# A helical minibinder against a bacterial transcriptional activator domain-containing protein from Saccharopolyspora

Target sequence: MSSATVRPTTRRRVRTPAQPDQPLRLTLLGGWGLHADGKSVAMSSNGQRLLAFLALRGRTQRDYAAAVLWPDSDDQSALANLRTTLWRVRQRVRGALISTQHELELAPLVSLDVDGLVAAGRYLLNQESADSPADCAEIGRDLARHAPLLPGWYDDWVITERERLQQLQVHALEVAAERLVQSRHLASALEIAQAATQVEPFRETAHCAVVKVLLQQANPAQAVRHYQRYERLLHRELGIAPSPNLRDLVSPVLARSRA

Starting minibinder sequence: MSPRGRRLLARALMLIHDLAVIKRFMRYAEHLKREVEKRLAKDPNSKKDQKKHAKLEALLATLQGQMDTARAQLNETVRLMNQ

In silico complex, binder last:
Amino acid sequence: MSSATVRPTTRRRVRTPAQPDQPLRLTLLGGWGLHADGKSVAMSSNGQRLLAFLALRGRTQRDYAAAVLWPDSDDQSALANLRTTLWRVRQRVRGALISTQHELELAPLVSLDVDGLVAAGRYLLNQESADSPADCAEIGRDLARHAPLLPGWYDDWVITERERLQQLQVHALEVAAERLVQSRHLASALEIAQAATQVEPFRETAHCAVVKVLLQQANPAQAVRHYQRYERLLHRELGIAPSPNLRDLVSPVLARSRA
Amino acid sequence: MSPRGRRLLARALMLIHDLAVIKRFMRYAEHLKREVEKRLAKDPNSKKDQKKHAKLEALLATLQGQMDTARAQLNETVRLMNQ
């Protein structure tokens, strides 16, 4: 007989009494991961999506979450899927979710790597120019190391958040690089500006920062090579040329190089 | 730089950013379309997947139109900057 018509006999796992709740860490940058007390926790695709959605969106109405997470299902089926997913998440990890009759949220005790990215980005964007250059460079390096949000996930709400986090990351790196230039810390400025171009390869202002630092370091050949690499990228991928503002930075050096 | 030159530069940078975003969304849509095509190769009569495929093709056509428009606007902005 096919098991498709048989309800599974659920064996309730008995939790050992009097154990303290374990610290939970949810990582979304570079890929989905959940660790309870340092140990990796396996999670179904639906459970992963539920936890990621609540982490990124915060407290959410149940029917809204169901509609977003199962967009091809009718409301009744989507809510049933949500109920099953909630049950399965709770079986795998205790205390990750807070639910009421109408709302869901990620428990506040769950640490999230995205919060570190946002905090670093906000810090760099909101700091006054009097901050230590060494702190600026250190925070910029940490910010630059963050991988993209949930690579390979194509949910609309993930794609939107990935774009938002990328823009925060690259903008904060540019601000940090400019501060390092103003304080004459050119090696650190170059490192941070180059990181910004790696986060968003099409962003001209990041490439301007690299070119300017290389010219200030008396490295005109490297400035021209960087410009030409960006020019080829833009032409190949977007069918455009760099702006006159960037082109004019290298025009005198470029003319000498070709002569 | 003049105030007009600064406004033109800001517009050009915004348009380059728009092109980059549109390109990334086109890549996402292309990936999703390939996944639907794999399913249709196994079940060509799936009306659900046929509908998804048509929606993704329409989205890609719309994104291509937005790309062409943004590129034309950037070319005009650059032309004005060179005056």

The site on the target combines an acidic stretch, including Asp156, Glu163 and Glu200, with a nonpolar patch formed by Phe202, Leu238 and Ile240. Tyr154 and Asp72 lie toward one end, and Pro244 and Asn245 toward the other. The 83-residue binder lays its first helix across this surface, while its second helix makes contacts at Asp72 and from Leu238 to Pro244.

All structures and binding outcomes described here are computational predictions, and none comes from an assay. Each trial alters the current lead, meaning the best-ranked design so far, and is compared with it.

## The nonpolar patch and its flanks

The first trial, I16M/F25I, ranks far worse than the starting design. Both positions are on the binder's first helix, where Ile16 rests against target Ile240 and Phe25 lies over target Ile159 and Glu163. The variant cannot be placed reliably on the target, so its new contacts are unknown. Methionine is longer and more flexible than isoleucine, and isoleucine lacks the broad face of a phenyl ring, so either change could loosen the fit.

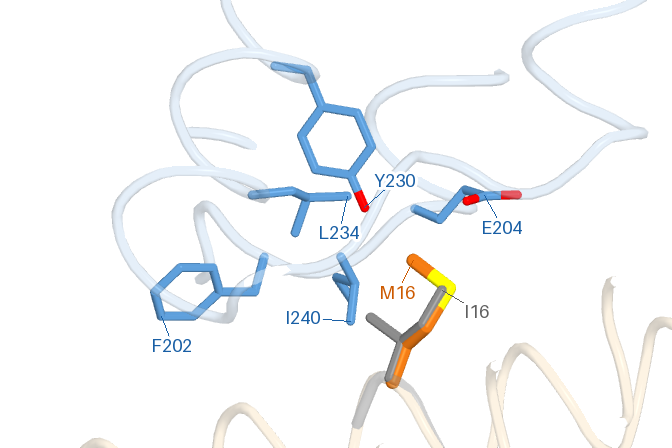
The I16M change, laid onto the earlier design's pose, with the old side chain in gray, the new one in orange, and target Phe202, Glu204, Tyr230, Leu234 and Ile240 in blue. Dashes in these pictures mark polar contacts in a single prediction; the discussion ignores those that don't recur across predictions.

A20L/M81I brings a large predicted loss. In the current lead, Ala20 of the first helix sits against target Phe202, and Met81, near the end of the second helix, touches target Pro244. An alanine at an interface often marks a close approach with little spare room, so leucine may crowd the Phe202 ring. No dependable complex emerges to confirm this, and the branched isoleucine at binder position 81 may also contribute.

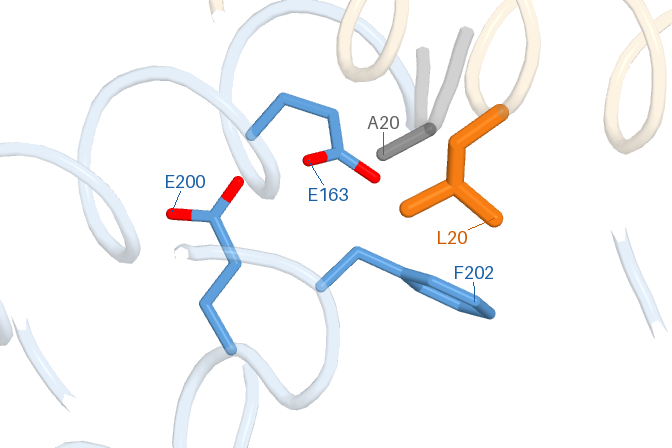
The A20L change beside target Glu163, Glu200 and Phe202.

With Y28L/L32Y, predicted binding is reduced. Binder Tyr28 contacts target Tyr154 and Ile159 and hydrogen-bonds to Arg162; leucine keeps the packing but cannot form that bond. One helical turn along, Tyr32 preserves the contact that Leu32 makes with target Tyr154 and adds a hydrogen bond to its backbone. Elsewhere, binder Arg24 and Phe25 stop packing against target Glu163, and binder Lys48 leaves target Asp72. The exchange may shift the helix enough to outweigh the added bond.

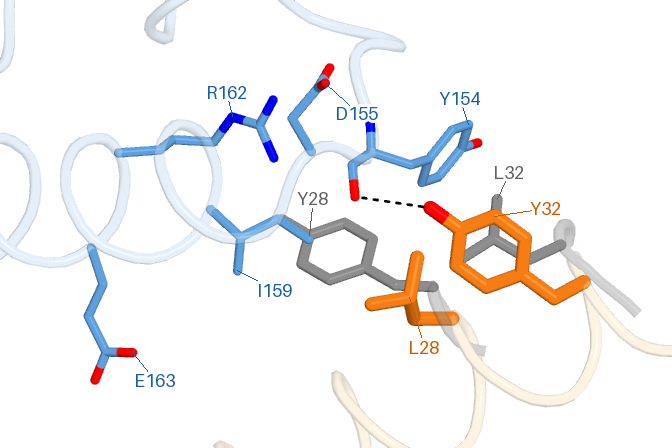
The Y28L/L32Y changes among target Tyr154, Asp155, Ile159, Arg162 and Glu163.

The L19M/R71E variant is much less likely to bind, by the model. Binder Leu19 nestles against target Leu238 and Ile240, while Arg71, from the second helix, lies along Ile240 and hydrogen-bonds to the backbone of Leu238. Glutamate cannot replace arginine as a donor, and it brings negative charge toward an already acidic site. That is a plausible cause, but the variant has no trustworthy structure and the effect of methionine cannot be separated.

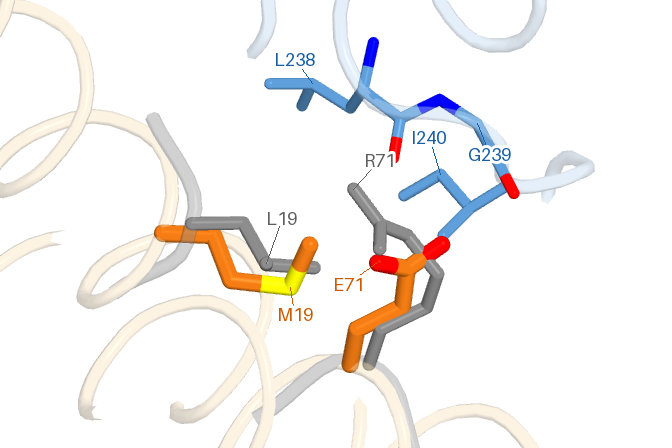
The L19M/R71E changes, laid onto the earlier design's pose, near target Leu238, Gly239 and Ile240.

The single change M67Y is expected to hurt severely. Met67, on the binder's second helix, leans against target Leu238, and with tyrosine there the model finds no convincing arrangement of the two proteins. A flexible methionine can mold itself around a neighbor, whereas a rigid ring with a polar tip probably fits this space poorly.

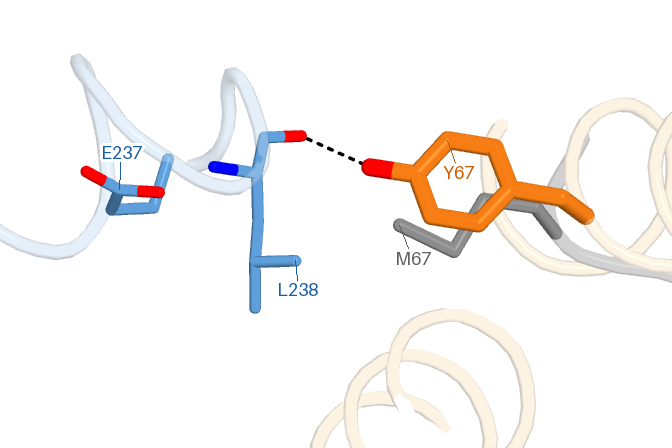
The M67Y change next to target Glu237 and Leu238.

Y28F/M81G ranks far below the current lead. Phenylalanine removes the hydroxyl from binder Tyr28, the hydrogen-bond partner of target Arg162. Glycine removes the side chain that meets target Pro244 and may also fray the end of the second helix. The variant's placement is too uncertain to distinguish these effects. Both trials that replace Met81 give large predicted losses, although each includes another change.

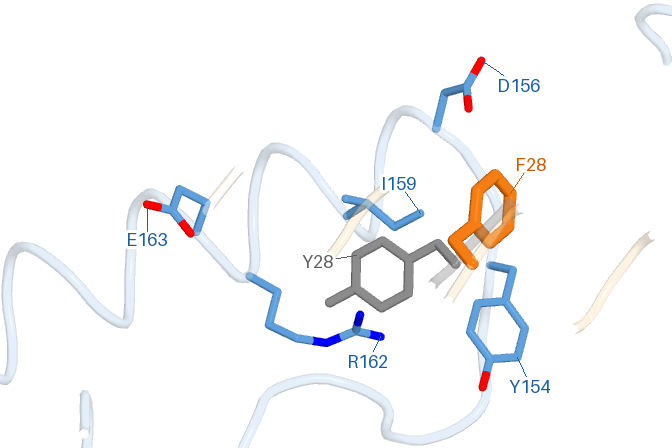
The Y28F change with target Tyr154, Asp156, Ile159, Arg162 and Glu163.

## The surface around target Glu163 and Phe202

Predicted binding falls sharply with H17Y/K48N. His17 on the binder's first helix touches target Gln167, and Lys48 on the second touches target Asp72. Tyrosine may be too large for the first location, while asparagine shortens the side chain and removes a positive charge at the second. Without a reliable model of the complex, neither explanation can be preferred.

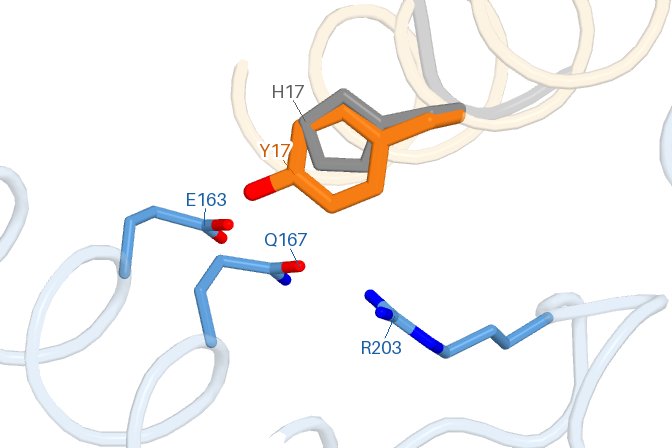
The H17Y change, laid onto the earlier design's pose, near target Glu163, Gln167 and Arg203.

R24K leaves predicted binding essentially unchanged. Like arginine, lysine at binder position 24 forms salt bridges with target Glu163 and Glu200 and a hydrogen bond to Gln166. Packing against Glu163 is lost, both here and at binder Phe25, at no evident cost. Either cation seems to suit this acidic surface, and the current lead keeps Arg24.

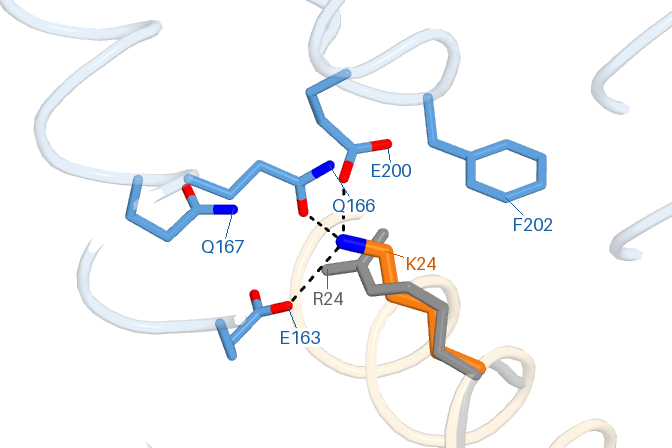
The R24K change among target Glu163, Gln166, Gln167, Glu200 and Phe202.

H17L ranks about level with the current lead and is not carried forward. Leucine trades the histidine's contact with target Gln167 for packing against Glu200 and Arg203. Meanwhile, binder Arg24 loses its packing against target Glu163 and its hydrogen bond to Gln166, and binder Arg71 slips off target Ile240. Gains and losses may cancel, and histidine itself appears dispensable here.

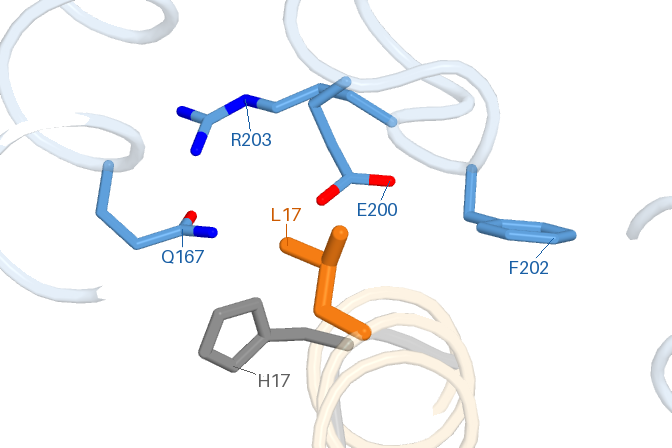
The H17L change beside target Gln167, Glu200, Phe202 and Arg203.

I16T, on its own, causes a large predicted loss. Threonine keeps the branching of binder Ile16 but is smaller and presents a hydroxyl where hydrocarbon meets target Ile240. No well-defined complex results. The likely lesson is that this position needs nonpolar bulk, since burying a hydroxyl without a partner is costly. The earlier trial with methionine hints that shape matters too, though that trial also replaces Phe25.

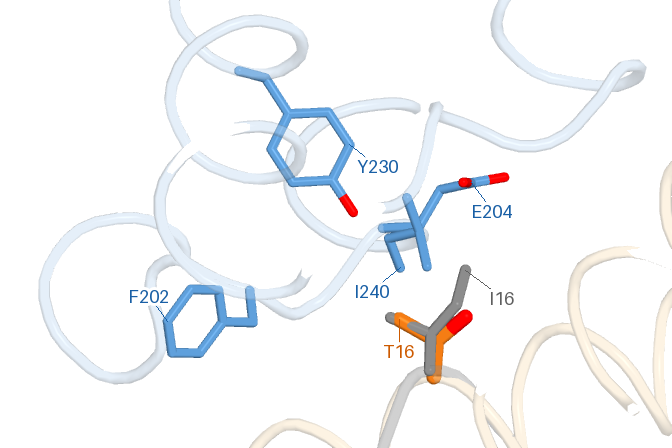
The I16T change, laid onto the earlier design's pose, with target Phe202, Glu204, Tyr230 and Ile240.

## From target Glu237 to the Tyr154 loop

K23L/L59K improves predicted binding and becomes the current lead. Binder Lys23 touches only target Leu238, whereas leucine also reaches Phe202 and Glu237. On the second helix, Leu59 has no lasting contact with the target, but lysine there forms a salt bridge with target Asp156. Binder Lys48 loses its contact with target Asp72. Each change suits its surroundings, putting hydrocarbon on the nonpolar patch and a cation beside a carboxylate, so the gain could come from either or both.

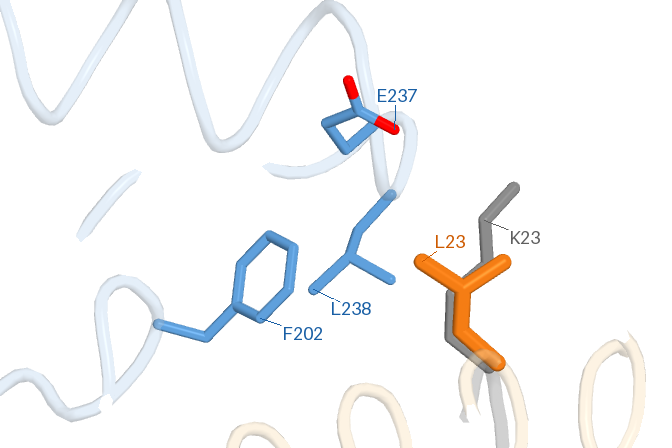
The K23L change with target Phe202, Glu237 and Leu238.

R27K/Y28G yields a large predicted gain, and both changes are carried forward. Binder Lys27 keeps the salt bridge that arginine makes with target Glu237. Gly28 only grazes target Tyr154, giving up the tyrosine's contacts with Ile159 and Arg162. Farther along the helix, binder His17 and Val21 now pack against target Glu163, and His17 also hydrogen-bonds to it. In exchange, binder Leu13 leaves target Thr205, and binder Arg24 loses its packing against Glu163 and its hydrogen bond to Gln166.

The local contacts do not explain so large a gain. Removing the bulky side chain may let the helix settle differently, which the leucine and phenylalanine tried earlier might not allow. Those variants have other changes and a different parent, however, and Lys27 may share the credit here.

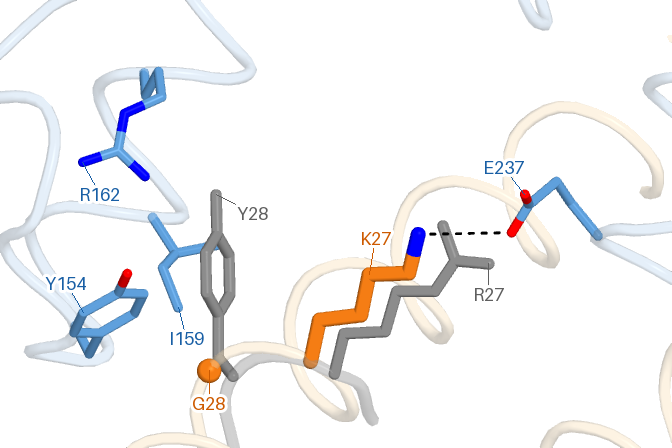
The R27K/Y28G changes near target Tyr154, Ile159, Arg162 and Glu237.

L32V/K55A makes little difference to predicted binding, and the current lead stands. The shorter valine at binder position 32 retains only a glancing contact with target Tyr154, and alanine removes the salt bridge between binder Lys55 and target Asp72. Both interactions seem to contribute little, perhaps because they lie at the rim, where water competes well for charged groups.

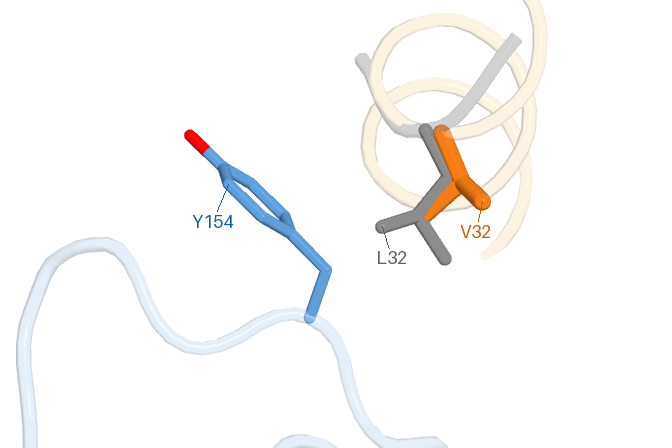
The L32V change beside target Tyr154.

## The Ile240 loop and the acidic stretch

L74Y ranks better and gives a new current lead. On the binder's second helix, tyrosine preserves the leucine's packing against target Ile240 and adds hydrogen bonds to the backbone of Ala241 and Ser243. Binder Ile16 also moves from target Ile240 to Phe202 and Glu204. Loops often leave backbone groups free to pair, and tyrosine probably suits this one because its ring covers nonpolar surface while its hydroxyl reaches those groups.

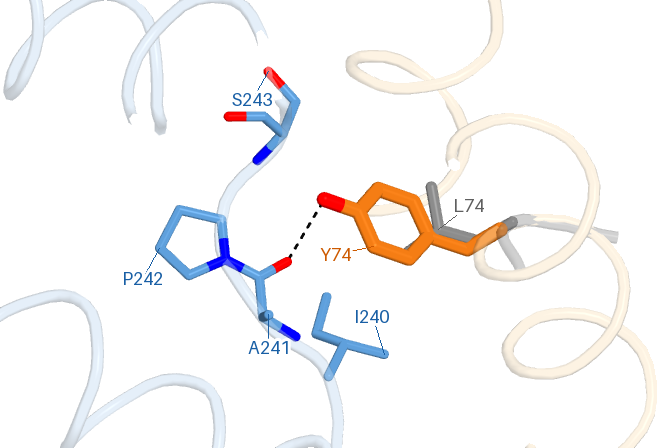
The L74Y change alongside target Ile240, Ala241, Pro242 and Ser243.

With H17Q/R24W, predicted binding is about the same, and neither change is kept. Binder Gln17 hydrogen-bonds to target Glu163, replacing the histidine's packing against Glu163 and Gln167. Binder Trp24 gives up the arginine's salt bridges to target Glu163 and Glu200 and its contact with Phe202, and instead lies against those glutamates. A positive charge at position 24 thus appears optional, at least alongside Gln17, possibly because the broad indole ring compensates through packing.

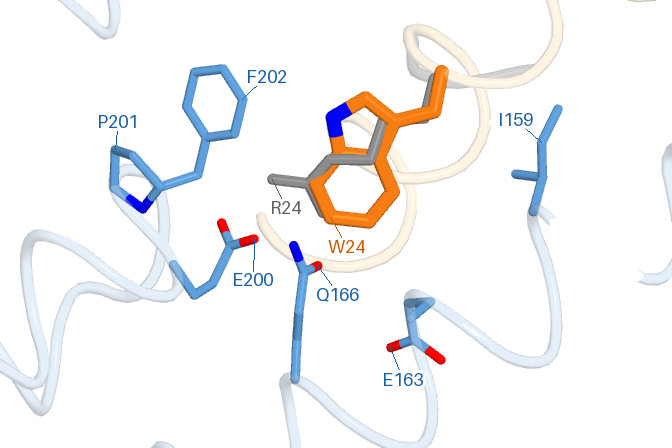
The R24W change among target Ile159, Glu163, Gln166, Glu200, Pro201 and Phe202.

## The interface as a whole

The best design overall carries K23L/R27K/Y28G/L59K/L74Y. It ranks far better than the starting design, and its interface is predicted with confidence.

Final sequence: MSPRGRRLLARALMLIHDLAVILRFMKGAEHLKREVEKRLAKDPNSKKDQKKHAKLEAKLATLQGQMDTARAQYNETVRLMNQ

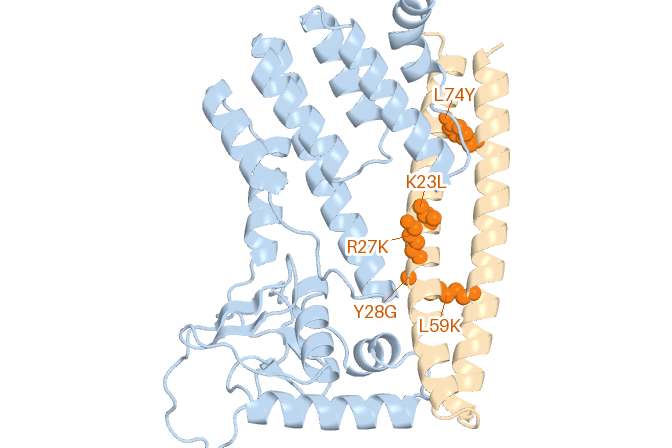
The whole final complex, with the target in pale blue, the binder in pale orange, and the side chains that differ from the start as orange spheres.

The predictions favor a binder that covers target Phe202, Leu238 and Ile240 with a closely fitted aliphatic face, here Ile16, Leu19, Ala20 and Leu23. From the second helix, they favor side chains that pack on target Ile240 while bonding to the nearby backbone, as Arg71 and Tyr74 do, with binder Val78 and Met81 covering target Pro244. Single changes give the clearest support for Ile16, Tyr74 and Met67, although Met67 makes no steady target contact in the final complex.

Around this core, the favored design pairs cations with the target's acidic residues: binder Arg24 with Glu163 and Glu200, Lys27 with Glu237, and Lys59 with Asp156. Glycine is preferred at binder position 28 in combination with Lys27, while positions 17, 24, 32 and 55 tolerate some variation. The predictions argue against a small polar residue at position 16 or tyrosine at 67. Less certainly, because the changes come in pairs, they also disfavor added bulk at 20, an acid at 71, and the loss of Phe25 or Met81.